# Substitutions in a nanobody against a scallop dynein heavy chain

The starting design was a 124-residue nanobody, modelled against a helical site in a sequence from axonemal dynein heavy chain 6 of Mizuhopecten yessoensis.

Target sequence: MDKVKKSDLVELKALNAPPQDVKEILAATMTLLGKENARDYRTAKRELGSSTFLKTLSTFDVDSVSVEAAKKANEYIQGITVESVRKVSGASVSMFCWVQDVISQTEQIVIDFRAT

Starting nanobody: QVQLQESGGGLVQAGGSLRLSCTVSGRTSDDYAFGWFRQAAGKGREFVAAMTLLFGRTYHTDSVKGRFTISKDSAKNTMYLQMNSLKPEDTAVYYCAHGRAANPGLTLETVDNWGQGTQVTVSS

A model of the two together, with the target as the first chain:
Amino acid sequence: MDKVKKSDLVELKALNAPPQDVKEILAATMTLLGKENARDYRTAKRELGSSTFLKTLSTFDVDSVSVEAAKKANEYIQGITVESVRKVSGASVSMFCWVQDVISQTEQIVIDFRAT
Amino acid sequence: QVQLQESGGGLVQAGGSLRLSCTVSGRTSDDYAFGWFRQAAGKGREFVAAMTLLFGRTYHTDSVKGRFTISKDSAKNTMYLQMNSLKPEDTAVYYCAHGRAANPGLTLETVDNWGQGTQVTVSS
């Protein structure tokens, strides 16, 4: 699994007009982090500029994610693939993988709870 | 309550591709998953792939990872199994399945509904 790196954040922050798939990945990220106005690109831009953002992602508590937040994030990234993201923004690939991992772990927690 | 009907099986040469379809009728809920199992002659029925209804997460058995892809077309109430790079070892009767979601995806114990099966034969 590729981790989000500082160089990825630098490249993402440098985008003035990110492609739509990148905007959707960022909206999903902000949703999973519980940020207000998650669909507003300005929200993502502020968070990408935070000196603690990388640590926030790497130490993120998946148990904090509500089913509703995971469902919304999953909807935002519908139809997006690693291959389509790589063609548009190599820097976004690691963030897309992080989003998918968080959504998957949230689902697994719910499934495991219901199975017991 | 949930009824499943497979189609798309057939004979294909090794290295070829085939797409199985499973038409779904009846009501389900997000606690459930759809999947594909297969049964080779003289063997038990084994898990191939599943898709959960909660978030649409997919699971594949190791021997088919990278070659098979489960997907869904909600408008057509149809599940698919795209099978690429087919091997003679993939020869089996393939069954569409529906049951309560489990880890990973579906197990034989959690399947409530089966299709009738479709034969896939991969020749060398």

Residues are numbered sequentially along each chain, not by an antibody scheme. CDR2 made most of the contacts. Its F55 lay against target V67, A70, K71, I103, T106 and E107, with backbone hydrogen bonds to N74 and E107. Binder T52 and R57 hydrogen-bonded to target E107 and S104, respectively, while L54 rested on target E107 and V110. In CDR1, D30 formed a salt bridge with target R114, and in CDR3, A101 touched target I111.

All structures and binding effects here are computed estimates that only experiments could confirm. Each variant was built from, and compared with, the best design so far, called the reference. Substitutions always refer to the binder.

## F55→P and R57→S

The variant with F55→P and R57→S showed a large loss of predicted affinity. It could not be placed reliably, so its contacts were unknown. Proline would remove the broad aromatic surface and restrict the CDR2 backbone, while serine might be too short to reach target S104. Either could have contributed.

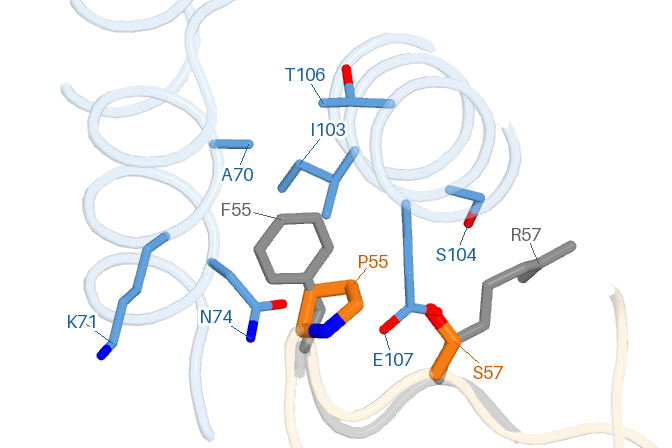
F55→P and R57→S overlaid on the reference pose near target K71, N74 and S104, with old side chains gray, new ones orange and target residues blue. The close-ups each come from a single predicted structure, whose polar contacts are dashed; the discussion ignores those that don't recur across predictions.

## R57→I and Y59→T

With R57→I and Y59→T, predicted association was on par with the reference. I57 traded the hydrogen bond to target S104 for packing against I103 and E107. Position 59, also in CDR2, lost its faint contact with target E107, while binder G56 gained a backbone hydrogen bond to target N74. These changes may have offset each other, and the starting design remained the reference.

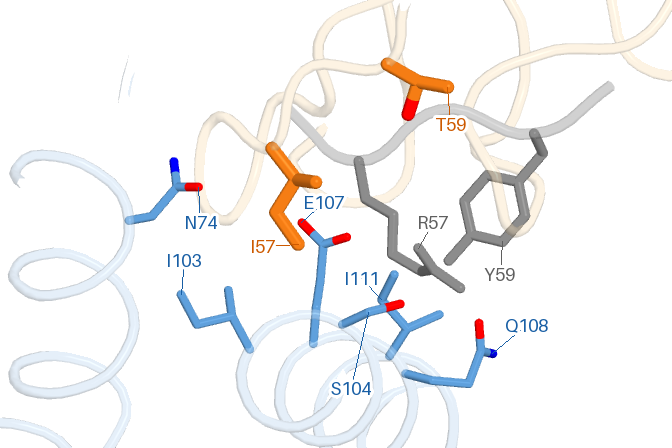
R57→I and Y59→T beside target N74, I103, S104 and E107.

## D30→I and A101→F

Carrying D30→I and A101→F, the binder was predicted to hold the target less firmly. No dependable pose emerged. Isoleucine could not replace the charge pairing with target R114, and phenylalanine may have been too bulky where alanine met target I111.

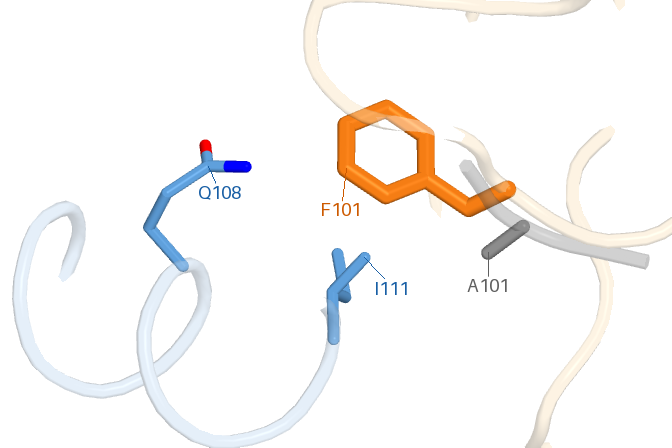
A101→F overlaid on the reference pose near target Q108 and I111.

## D30→Y and F55→Y

Adding D30→Y and F55→Y was expected to make binding much weaker. The binding geometry was uncertain. Y30 removed the charge facing target R114, and Y55 added a hydroxyl to a ring in largely nonpolar surroundings, where burying it could be costly.

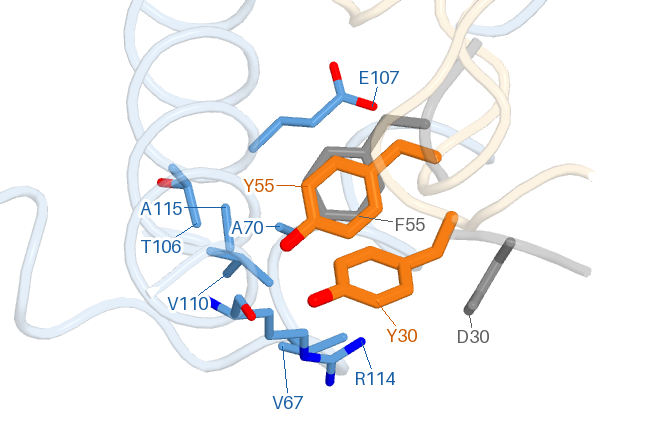
F55→Y and D30→Y with target V67, A70, E107 and R114.

## D31→Q and T52→K

The D31→Q and T52→K variant gained predicted affinity and became the reference. K52 still packed against target E107, now forming a salt bridge with it and a hydrogen bond to Q108. In CDR1, D31 had grazed target R114, and Q31 also brushed I111 and A115. Binder F55 lost its packing on target T106 and its backbone bond to E107. The new charge pair was a plausible benefit, but neither substitution was tested alone.

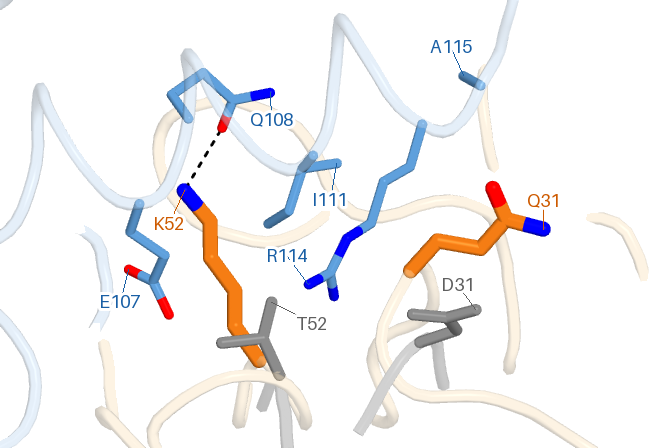
T52→K and D31→Q near target E107, Q108, I111 and R114.

## D30→V and F55→H

For the binder with D30→V and F55→H, predicted association was strongly disfavored relative to the reference. Its position on the target was unresolved. Valine could not form a salt bridge with target R114, and the smaller, more polar histidine probably suited target V67, A70 and I103 less well than phenylalanine.

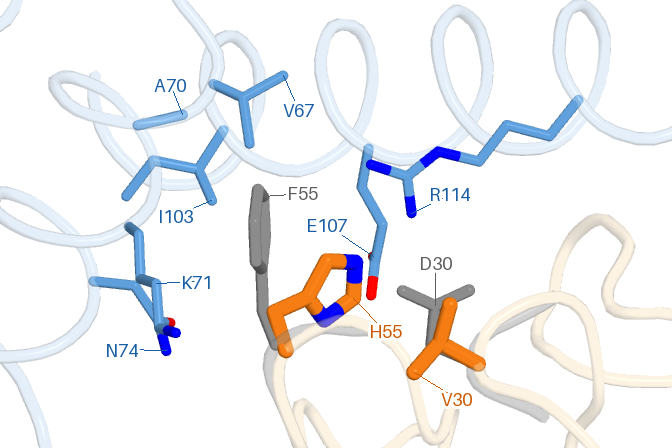
F55→H and D30→V overlaid on the reference pose near target V67, A70, I103 and R114.

## F55→Y and A102→L

With F55→Y and A102→L, the modelled hold on the target was far less firm. No trustworthy pose was found. Tyrosine again accompanied a loss, this time with binder D30 intact. However, A102 in CDR3 had only skimmed target Q108, and the larger leucine might have crowded that spot.

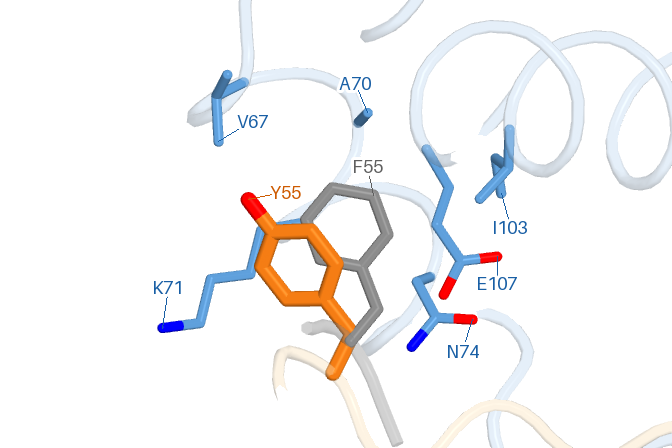
F55→Y overlaid on the reference pose near target V67, A70, K71 and I103.

## Y59→K and N103→D

Introducing Y59→K and N103→D was predicted to weaken binding greatly. The variant had no convincing placement. In this reference, binder Y59 hydrogen-bonded to target E107, and lysine there might have competed with binder K52 for the same acid. D103 added negative charge to CDR3, where asparagine had lightly touched target Q108.

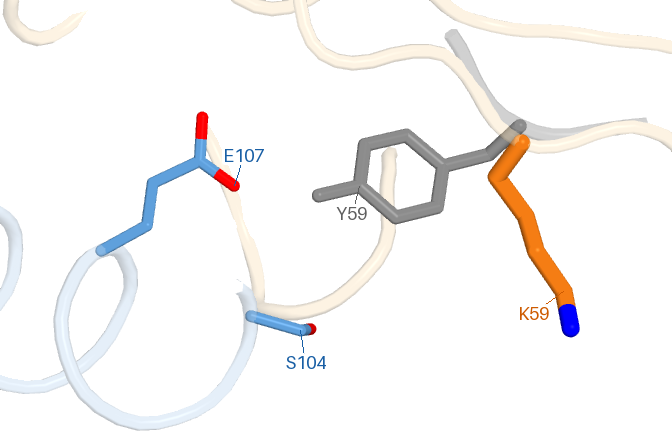
Y59→K overlaid on the reference pose near target S104 and E107.

## F55→G and R57→I

The variant combining F55→G and R57→I lost much of its predicted affinity. Its pose was unreliable. In the reference, R57 hydrogen-bonded to target N74 and packed against N74, I103 and E107. Isoleucine had been tolerated there in a different background, which cast more suspicion on G55, a residue with no side chain to cover the target.

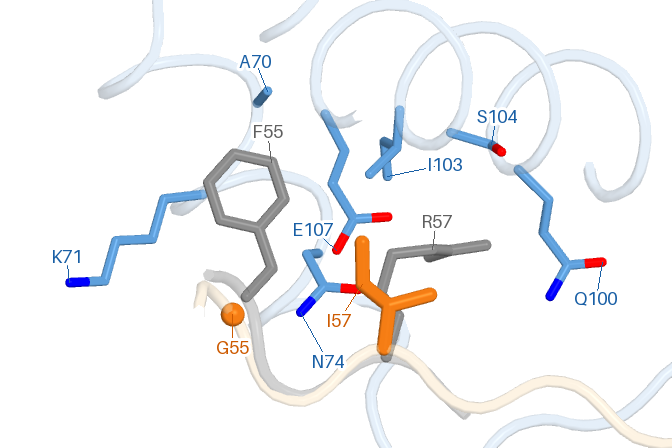
R57→I and F55→G overlaid on the reference pose near target A70, N74, I103 and E107.

## F55→Y and R57→F

With F55→Y and R57→F, computed association was heavily disfavored. No clear binding mode appeared. Phenylalanine could not supply arginine's hydrogen bond to target N74, and two rigid rings close together may have fitted poorly around target I103.

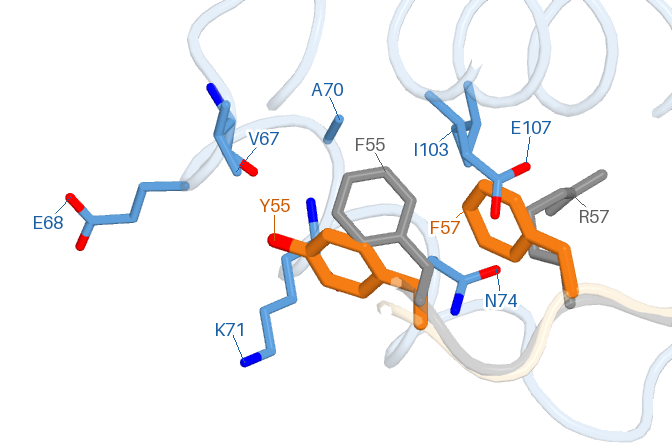
F55→Y and R57→F overlaid on the reference pose near target K71, N74, I103 and E107.

## L54→I and Y59→K

Given L54→I and Y59→K, the binder was predicted to grip the target much less firmly. The new contacts could not be established. Isoleucine branches closer to the backbone than leucine and may have disturbed packing on target E107 and V110. K59 had also featured in an earlier loss, so the leucine change could not be blamed alone.

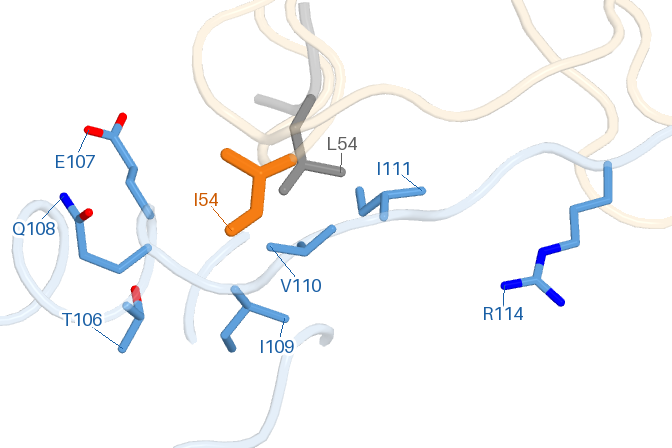
L54→I beside target E107, V110 and I111.

## F55→M and A102→N

Adding F55→M and A102→N was expected to leave binding far weaker. The modelled arrangement was doubtful. Methionine is hydrophobic but flexible, and may have been a poor substitute for a flat ring against target A70, K71 and I103. The effect of asparagine near target Q108 could not be separated out.

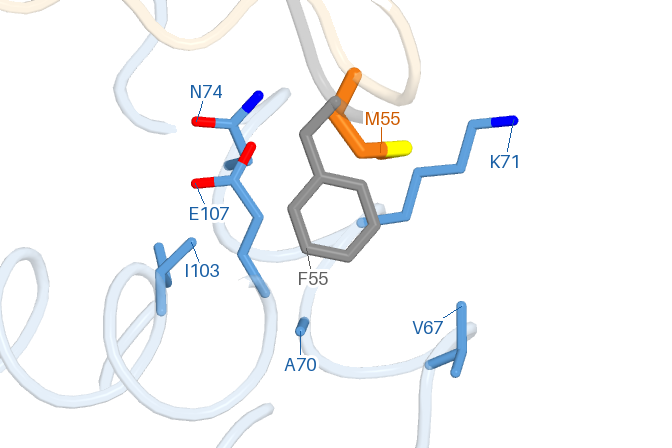
F55→M overlaid on the reference pose near target A70, K71 and I103.

## K52→T and N103→L

The K52→T and N103→L variant gained predicted affinity and was carried forward as the reference. Restoring threonine gave up the salt bridge to target E107 and the bond to Q108, but recovered the original hydrogen bond to E107. Binder F55 regained its backbone bond to target E107, while Y59 lost its bond to that residue.

Where N103 had made only glancing contact, L103 packed against target Q108 and hydrogen-bonded to it through the backbone. Leucine plausibly suited the carbon portion of that glutamine, although the reversion may also have helped.

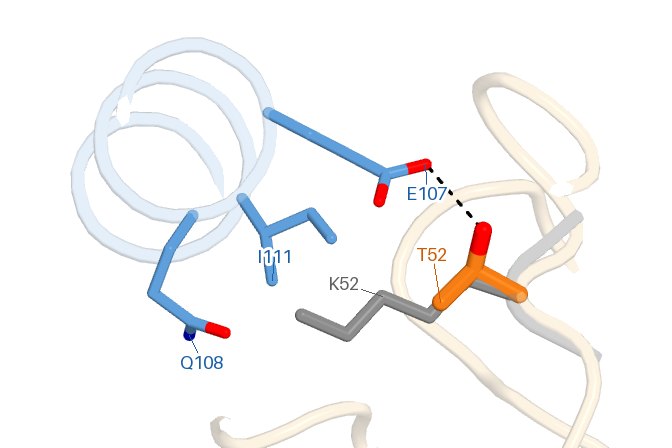
K52→T near target E107, Q108 and I111.

## D30→Y and F55→D

For the binder carrying D30→Y and F55→D, predicted association was far less favorable than for the reference. No credible pose was obtained. Besides removing the charge paired with target R114, these changes would put a small acid on a hydrophobic patch beside target E107, probably incurring both desolvation and repulsion.

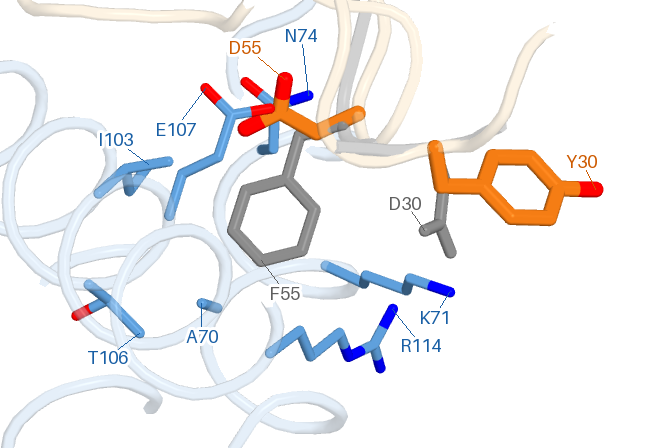
F55→D and D30→Y overlaid on the reference pose near target A70, I103, E107 and R114.

## Q31→E and F55→W

With Q31→E and F55→W, the binder held the target more firmly in the prediction, and this variant became the reference. W55 kept the packing on target A70, K71, I103 and E107 and both backbone hydrogen bonds. It lost V67 but reached T106 and V110. Binder L103 also gained contact with target Q105.

E31 only brushed target I111, no longer touching R114 or A115. The broader tryptophan ring was therefore the likelier explanation, though the added negative charge could have contributed.

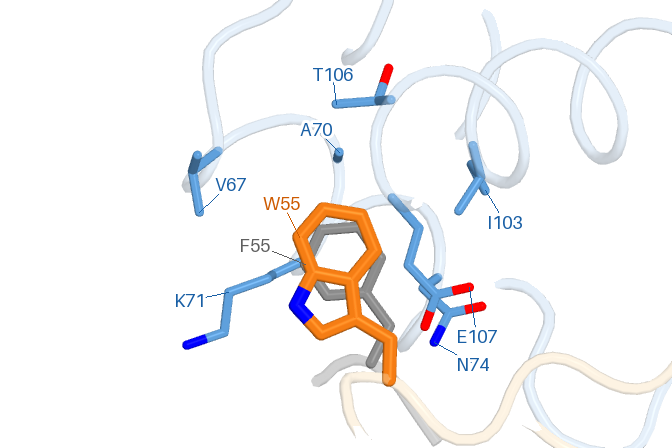
F55→W among target V67, A70, K71, I103, T106 and E107.

## W55→Y and L103→T

Introducing W55→Y and L103→T was predicted to make binding much weaker, and the reference was kept. Y55 retained most contacts and added a hydrogen bond to target T106, but lost V110. T103 hydrogen-bonded to target Q108 but gave up leucine's packing on S104, Q105 and Q108. Binder R57 lost its hydrogen bonds to target Q100 and S104, now merely resting against S104. The new polar contacts apparently could not repay these losses.

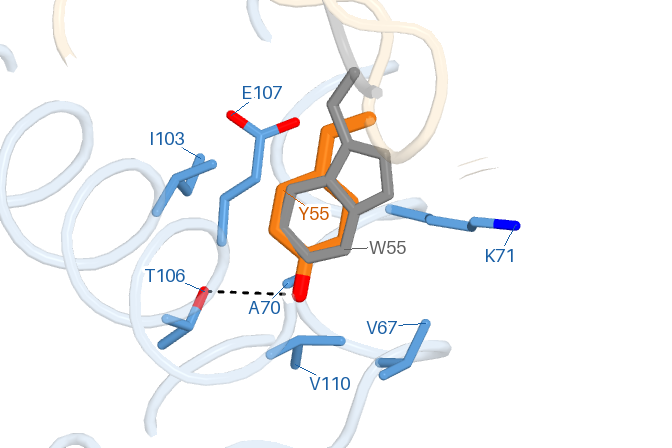
W55→Y near target A70, I103, T106 and V110.

## The resulting design

The best design carried D31→E, F55→W and N103→L, with position 52 back at threonine. Its predicted binding was far better than that of the starting design, and its interface was modelled with confidence.

Final nanobody: QVQLQESGGGLVQAGGSLRLSCTVSGRTSDEYAFGWFRQAAGKGREFVAAMTLLWGRTYHTDSVKGRFTISKDSAKNTMYLQMNSLKPEDTAVYYCAHGRAALPGLTLETVDNWGQGTQVTVSS

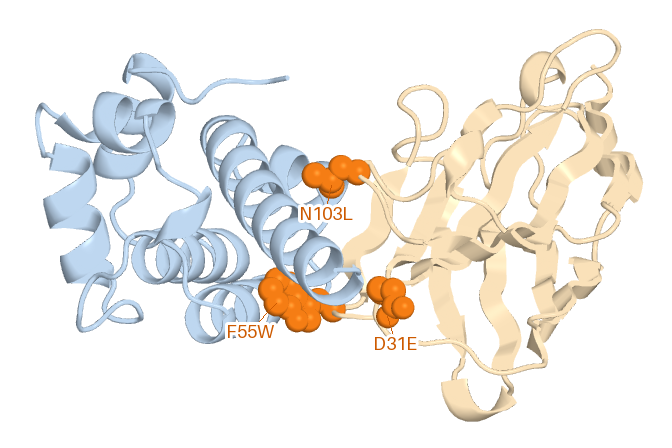
The whole final complex, with the target pale blue, the binder pale orange and side chains that differ from the start as orange spheres.

## What the predictions favor at this site

The predictions favored a large aromatic side chain at binder position 55, with tryptophan covering target A70, K71, I103, T106, E107 and V110. Around it, L54 supplied hydrophobic packing on target E107, V110 and I111, and either threonine or lysine at position 52 provided a polar partner for target E107. Binder R57 hydrogen-bonded to target N74, Q100 and S104, and Y59 to S104, although isoleucine and threonine had been tolerated together at these positions.

In CDR3, the favored design had leucine at position 103 against target S104, Q105 and Q108, and a small alanine at position 101 against target I111. In CDR1, it retained the acidic D30 facing target R114.

The predictions argued against replacing D30 with an uncharged residue, placing lysine at position 59, or using small, flexible or more polar residues at position 55, including tyrosine. Because every variant changed two positions, these preferences remain inferences from paired substitutions.